The target is N-acetylmuramoyl-L-alanine amidase from Corynebacterium.

Target sequence: MKDWFTLEPDLVHLTRKHFTPGRGGRQIRHVTLHHMAMVGGVKECVRVWQDRPASAHYCIDRDGVIGQAVWDADTAWANANQRSNQETIAIEHSNSGGAAQDWPISEKTLEAGAHLVAAICRYYKLGRPVSGQNVRFHSIESGGMTGCPHHLRPGGKYHDAYIARAQYWYDAMAKPQPEEKGITMFGPEQVGALDEAKRYSRDTNAQLTGSGELGKYPGWPQLGGRTVVDALAVIGEKLGIDGFKDTKGVR

Starting minibinder sequence: MKKYSEKAEKAFEEVMKKVDKARANGFNVTLDDVMTLLFDMELELGLPDDDDEEVVEDLYELIEEYFES

Predicted complex (target, then binder):
């Protein structure tokens, strides 16, 4: 998503048919969750919808990339229920595998979908995400004629986590981003990355000098008590290369 | 009288079970509603793909005839 507050998607790839301009005088009242039953993105969805009388507003691929196929102002043919279609924003979620893997959905897709639900609820003033109210499911909206969205529907293995993440993002979007960028305030992820960088730097220094301590040069027993630099110096001296001198033990 | 394949007639019976369940729950199911879902229903029923196009065509005709009669 390029902008969560204005609902600017990562890309726009509009379907040319199988949607209806306008919403028949109805307003957006909810979002409806779908799974794609395939691995793909908005381009793949629009290609399928050329041959099928169906569509959705947003398509989220397995990497969490959000494409828009139908404008929010228009009716997608999503729920097999005309009134529901006129009042919903329909979101397709890519699977990360097929039926043999029991229709998995990647964590990136789930997180992006939950964040988009929150963004839509903020933008259209639908209120905090509530399963069965402003967050709906294709299986329920169709009167049970489909099992979509499979694991995302109530009782499904992704449902509770998805709703919790949508509520988290909804609450977080009520607050402006801090003016202090992450440079002055480190979270756990940034502290962990700095600690890792420090450890790798210490290991590198130890390989070159025989110590992880700055300014210590004890060298390695296998190099005759030389640092890597001193070992190269002695090799160059033995080979007769000008300017190479063994300075073992010199600081 | 056109005779449809046994496989298409069985698939149509399964589609109609879903339609009847939705109607029992108070939904007004139209031809367009079924056609929007038809690919999902085919997938869920394990219907043939490219090798058995006649089954899918027969299924579509059965559904259309039901809603037109």
């Amino acid at each position: 998503m390029k902008d969560w507050f204005t609902l600017e998607p990562d890309l726009v790839h509009l379907t040319r048919k199988h949607f209806t301009p306008g919403r028949g005088g109805r307003q957006i009242r909810h979002v409806t969750l779908h799974h794609m039953a395939m691995v793909g993105g908005v381009k793949e969805c629009v290609r399928v919808w050329q041959d099928r009388p169906a569509s959705a507003h947003y398509c989220i691929d397995r990497d969490g990339v959000i494409g828009q196929a139908v404008w929010d102002a228009d009716t997608a043919w999503a729920n097999a229920n005309q009134r529901s279609n006129q009042e919903t924003i329909a979101i397709e979620h890519s699977n990360s595998g097929g039926a043999a893997q029991d229709w998995p959905i990647s964590e990136k897709t789930l997180e992006a979908g939950a964040h988009l639900v929150a963004a839509i609820c903020r933008y259209y003033k639908l209120g905090r995400p509530v399963s069965g109210q402003n967050v709906r499911f294709h299986s329920i909206e169709s009167g049970g004629m489909t099992g979509c969205p499979h694991h995302l529907r109530p009782g499904g293995k992704y449902h509770d986590a998805y709703i919790a993440r949508a509520q988290y993002w909804y609450d977080a979007m009520a607050k402006p981003q801090p003016e202090e960028k992450g440079i002055t305030m480190f979270g756990p992820e940034q502290v962990g990355a700095l600690d890792e960088a420090k450890r790798y730097s210490r290991d590198t220094n130890a390989q070159l000098t025989g110590s992880g301590e700055l300014g210590k040069y004890p060298g390695w027993p296998q190099l005759g008590g030389r640092t890597v630099v001193d070992a190269l110096a002695v090799i160059g001296e033995k080979l007769g290369i000008d300017g190479f001198k063994d300075t073992k033990g010199v600081r | 009288m056109k005779k449809y394949s046994e496989k298409a007639e069985k698939a149509f019976e399964e589609v109609m079970k879903k339609v009847d369940k939705a109607r029992a729950n108070g939904f007004n199911v139209t031809l367009d509603d079924v056609m929007t879902l038809l690919f999902d229903m085919e997938l869920e029923l394990g219907l043939p793909d490219d090798d058995d196009e006649e089954v899918v065509e027969d299924l579509y005709e059965l559904i259309e005839e039901y809603f037109e009669s």

All structures and outcomes described here are computational predictions, and none has been tested by experiment.

What happens when F39W places a larger aromatic ring on helix 2 of the binder?

Result: The substitution is predicted to be neutral. F39 rests against target R52, whereas W39 lies against target V48. One packing contact seems to replace another of similar value, and the starting design remains the reference, the design that each mutant is compared with.

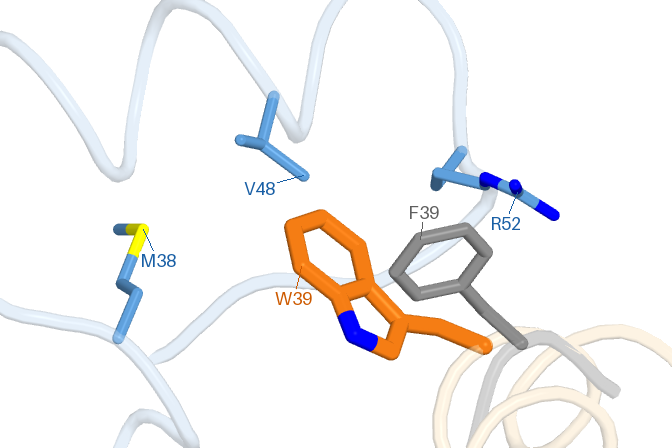
F39W is shown with the old side chain in gray, the new one in orange, and target M38, V48 and R52 in blue. In every panel, a dashed line is a polar contact in that particular model; some don't hold up in repeat predictions, and the text doesn't count them.

How does L43Y, a turn further along helix 2, affect the binder?

Result: This mutant is predicted to bind worse. Leucine and tyrosine both contact target W103, so the contacts alone do not explain the difference. The bulkier, more polar tyrosine may simply be harder to accommodate, and L43 stays.

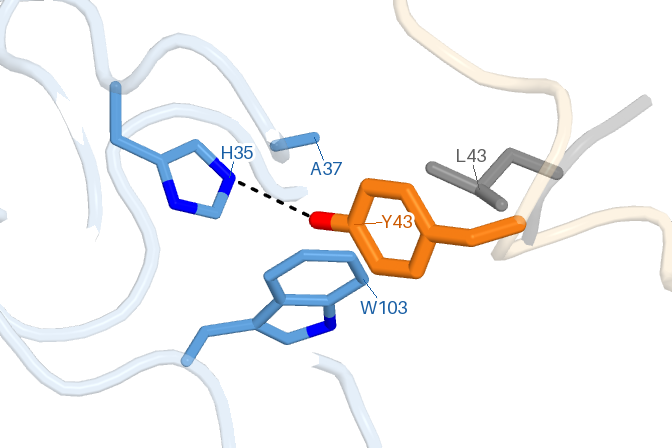
L43Y is shown with target H35, A37 and W103.

What is the effect of T36S, which removes a methyl group from helix 2?

Result: T36S is expected to enhance affinity. T36 forms a hydrogen bond to the backbone of target P53, while S36 only grazes target P53, A54 and A80. Losing that bond does not explain a gain, but the smaller side chain may let the helix settle more comfortably against the target. The T36S mutant becomes the reference.

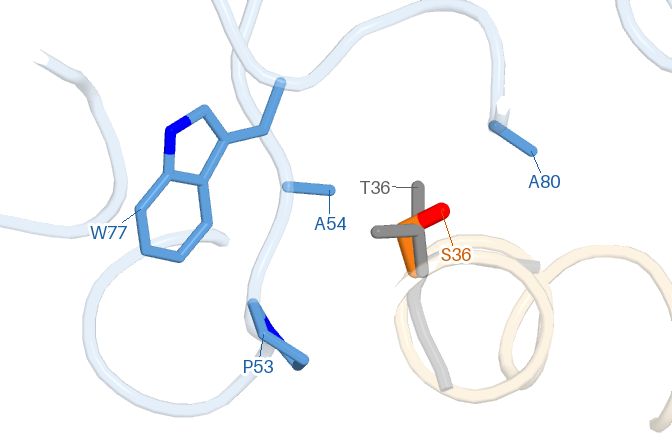
T36S is shown with target P53, A54, W77 and A80.

How does the binder respond when E44Q turns an acid on helix 2 into an amide?

Result: The mutant comes out behind in the prediction. E44 lies against target T146 and hydrogen bonds to it and to the backbone of target G147; Q44 makes only faint contact with either. Binder Y60 also loses its hydrogen bond to target R52. A carboxylate is a stronger acceptor than an amide, which may be why it suits this target loop. E44 is kept.

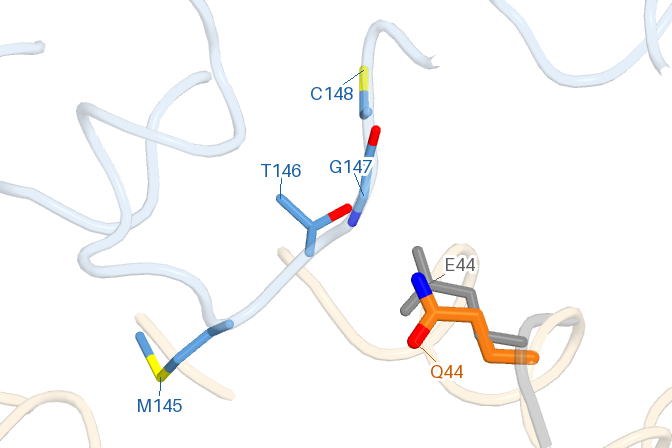
E44Q is shown beside target M145, T146, G147 and C148.

What does D40S, a change from aspartate to a small alcohol on helix 2, do?

Result: D40S is predicted to be deleterious. Both side chains hydrogen bond to target T146, but only aspartate also packs against it. The hydrogen bond alone appears insufficient, with the extra contact or the charge probably contributing too. The reference retains D40.

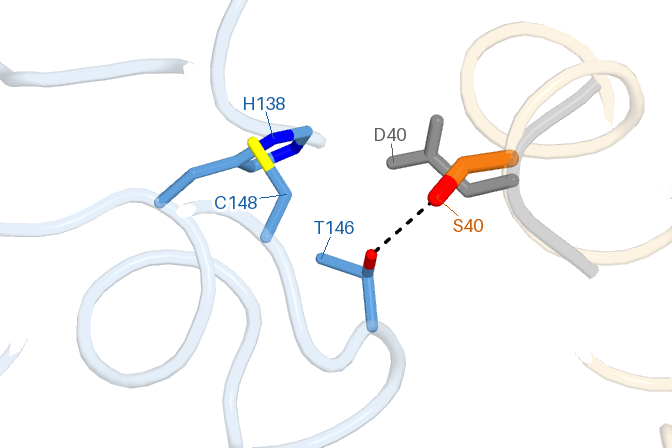
D40S is shown with target H138, T146 and C148.

What follows from A22D, which adds a carboxylate to helix 1?

Result: This mutant is predicted to bind far worse. A22 nestles against target G143 and M145, whereas with aspartate the binder cannot be placed reliably on the target. There are thus no new contacts to interpret, though a charged group plausibly fits poorly in a space occupied by a methyl. Alanine stays.

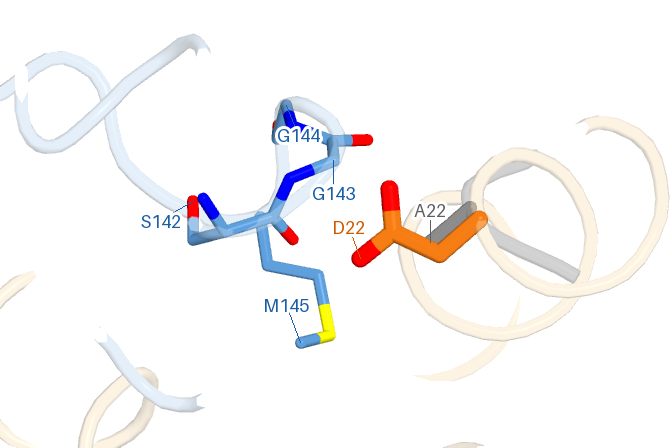
A22D is laid onto the reference pose, next to target S142, G143, G144 and M145.

How does L37V, a shorter hydrophobic side chain on helix 2, fare?

Result: It comes out ahead in the prediction. L37 contacts target A80, H138, M145 and T146, and V37 keeps all of these except H138. In this mutant, binder D40 hydrogen bonds to target H138. Valine may preserve the useful nonpolar contact while leaving its neighbors more room. The reference is now T36S/L37V.

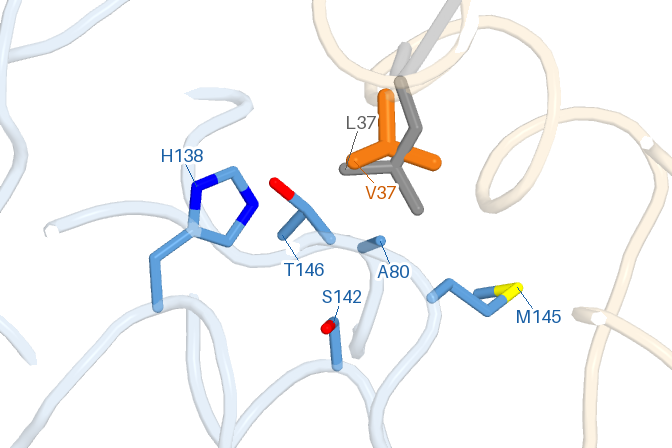
L37V is shown among target A80, H138, S142, M145 and T146.

What happens when K18Y replaces a lysine on helix 1 with an aromatic residue?

Result: K18Y is expected to reduce affinity sharply. Either side chain leans on target M145, but the surrounding interface changes. Binder K21, N25 and F27 gain contacts with target G144, G143 and E141, respectively. Meanwhile, binder V37 leaves target A80, and binder D40 and E44 lose their hydrogen bonds to target T146. This suggests a shift in pose at the expense of helix 2, and the substitution is dropped.

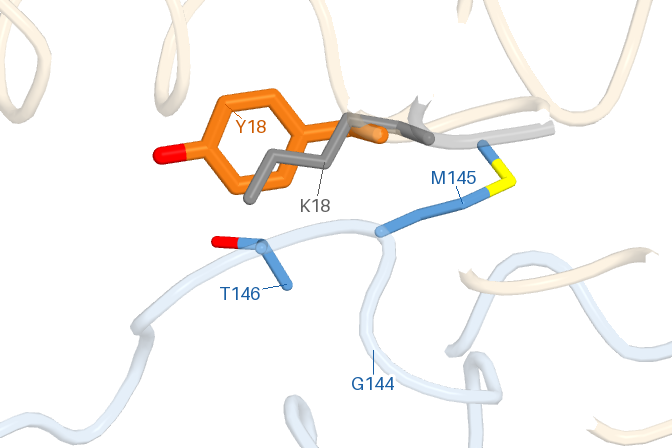
K18Y is shown with target G144, M145 and T146.

And what about K18N, a short amide at the same position?

Result: This mutant falls far behind in the prediction. N18 keeps the contact with target M145 and adds a hydrogen bond to its backbone, and binder K21, N25 and F27 make the same gains as with tyrosine. Yet binder V37 again loses target A80, and binder D40 its hydrogen bond to target T146. Since such different replacements behave alike, lysine's flexible chain or charge may help maintain the pose. K18 is kept.

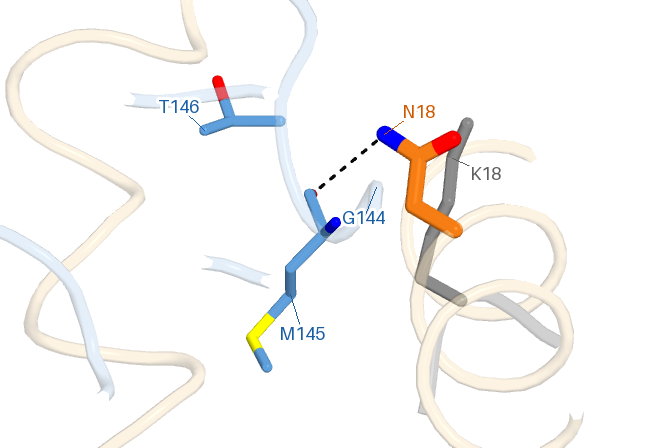
K18N is shown with target G144, M145 and T146.

How does L43Y behave now that the reference carries T36S/L37V?

Result: It is again predicted to bind worse. Here L43 only brushes target A37, while Y43 sits against target A37 and W103 and hydrogen bonds to target H35. However, binder V37 loses contact with target A80 and T146. The local gains apparently fail to offset the disturbance along the helix, so leucine remains.

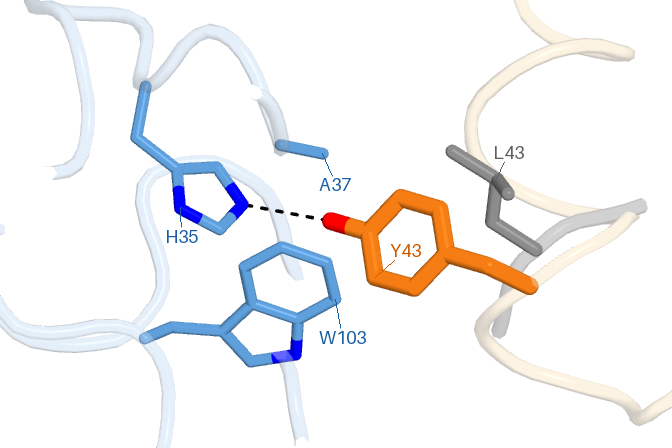
L43Y is shown in the T36S/L37V background with target H35, A37 and W103.

What is the effect of F27Q, in the binder loop between helices 1 and 2?

Result: The substitution is expected to reduce affinity. F27 lies across target S142 and G143, whereas Q27 hydrogen bonds to the backbone of target A80 and G143. Binder V37 loses target M145, and target R52 loses its salt bridge to binder E42 and its hydrogen bond to binder Y60. A flat ring may seat the binder better than these new polar contacts do. F27 stays.

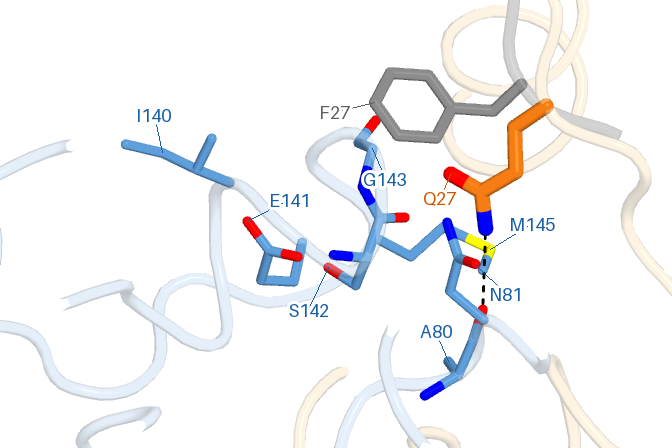
F27Q is shown with target A80, N81, I140, E141, S142, G143 and M145.

What does F27E, an acid at that loop position, do?

Result: F27E is predicted to be strongly deleterious. The ring's contacts with target S142 and G143 give way to a hydrogen bond with target N81, and binder V37 separates from target A80. Both polar replacements give up the aromatic packing, and the cost of partly burying a charge may explain why glutamate fares worse. The reference is unchanged.

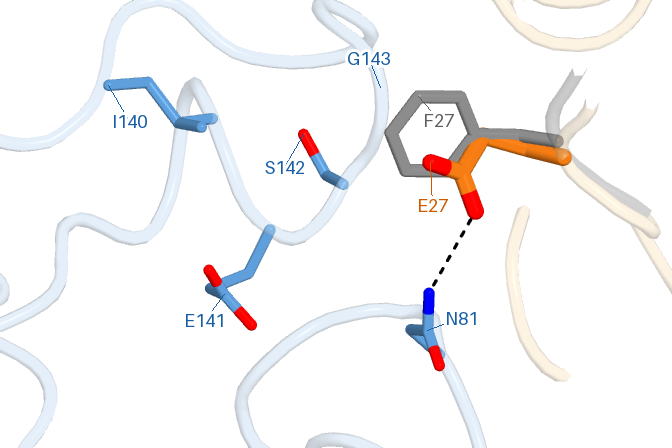
F27E is shown with target N81, I140, E141, S142 and G143.

How does the binder respond to A22M, a longer nonpolar side chain on helix 1?

Result: The mutant is predicted to bind much worse. A22 sits against target G143 in the reference, and with methionine no dependable arrangement of the complex emerges. Because a charged and a nonpolar replacement both have this effect, limited space is the likeliest shared cause. A22 is retained.

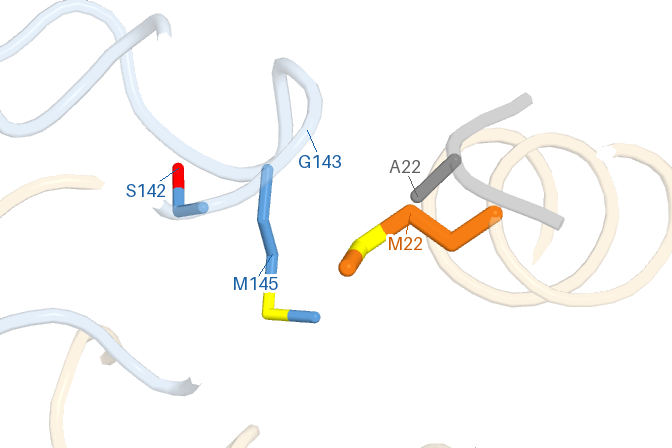
A22M is shown with target S142, G143 and M145.

What happens when L38W introduces an indole ring on helix 2?

Result: A large reduction in affinity is expected. L38 scarcely reaches target R52, while W38 presses against it, and binder N25, F27 and M35 gain contacts with target G143, N81 and P53, respectively. But target R52 loses its links to binder E42 and Y60, and binder V37 loses target A80. The ring may displace the arginine from more valuable polar partners. L38 stays.

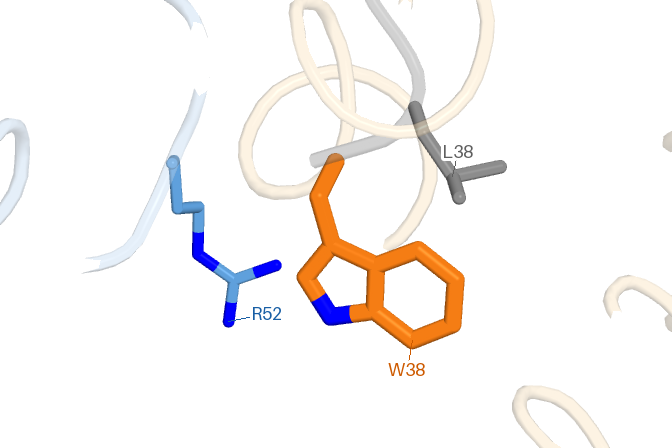
L38W is shown beside target R52.

How does S36M, which lengthens a side chain on helix 2, compare with the reference?

Result: It comes out behind in the prediction. S36 makes only light contact with target P53, A54, W77 and A80, whereas M36 settles against target W77 and A80. Binder N25 also gains a hydrogen bond to the backbone of target G143. These added contacts do not explain the loss, but serine's lead over both threonine and methionine suggests that a small residue fits best. S36 is kept.

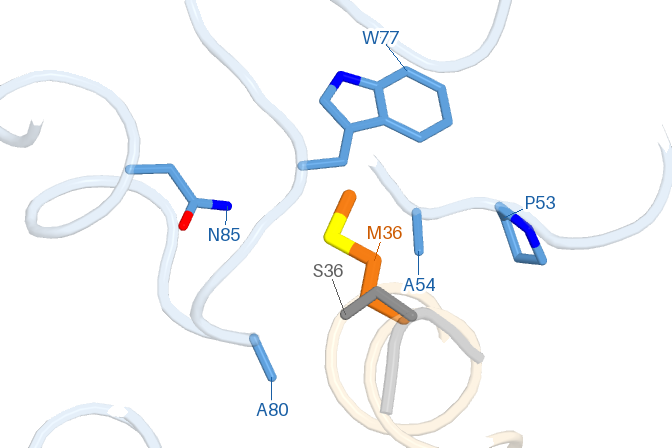
S36M is shown with target P53, A54, W77, A80 and N85.

The best design overall is T36S/L37V. It is predicted to bind far better than the starting design, and its interface is modelled with confidence.

Final sequence: MKKYSEKAEKAFEEVMKKVDKARANGFNVTLDDVMSVLFDMELELGLPDDDDEEVVEDLYELIEEYFES

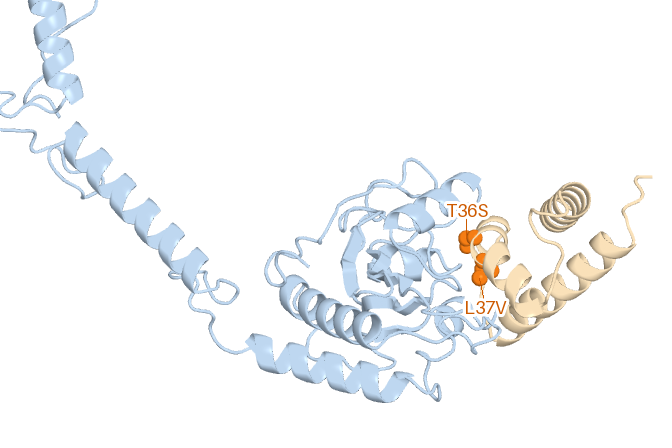
The whole final complex is shown with the target in pale blue, the binder in pale orange, and the T36S/L37V side chains as orange spheres.

The predictions favor a binder that fits closely around the target stretch from S142 to C148. Binder K18, V29, V37 and M41 surround target M145 with largely nonpolar surface, while binder A22 and F27 meet target G143. Among the residues compared, the preferences are lysine at binder position 18, a tiny side chain at 22, an aromatic ring over a polar group at 27, and compact valine at 37. Small serine is favored at 36, near target P53 and A80.

Acidic binder residues supply most of the modelled polar contacts. Binder D40 hydrogen bonds to target H138 and T146, and binder E44 to target T146 and the backbone of target G147 and C148; both are favored over the neutral replacements tried. Target R52 forms salt bridges with binder E42 and D50 and a hydrogen bond with binder Y60, and binder D33 engages target A80 and N81, although no substitution tests these binder residues directly.

The predictions argue against enlarging binder positions 22, 36, 38 and 43, while position 39 accepts either phenylalanine or tryptophan. They also disfavor new local contacts that come at the cost of existing ones, especially those of binder V37 with target A80, of the binder's acids with target T146, and of the polar network around target R52.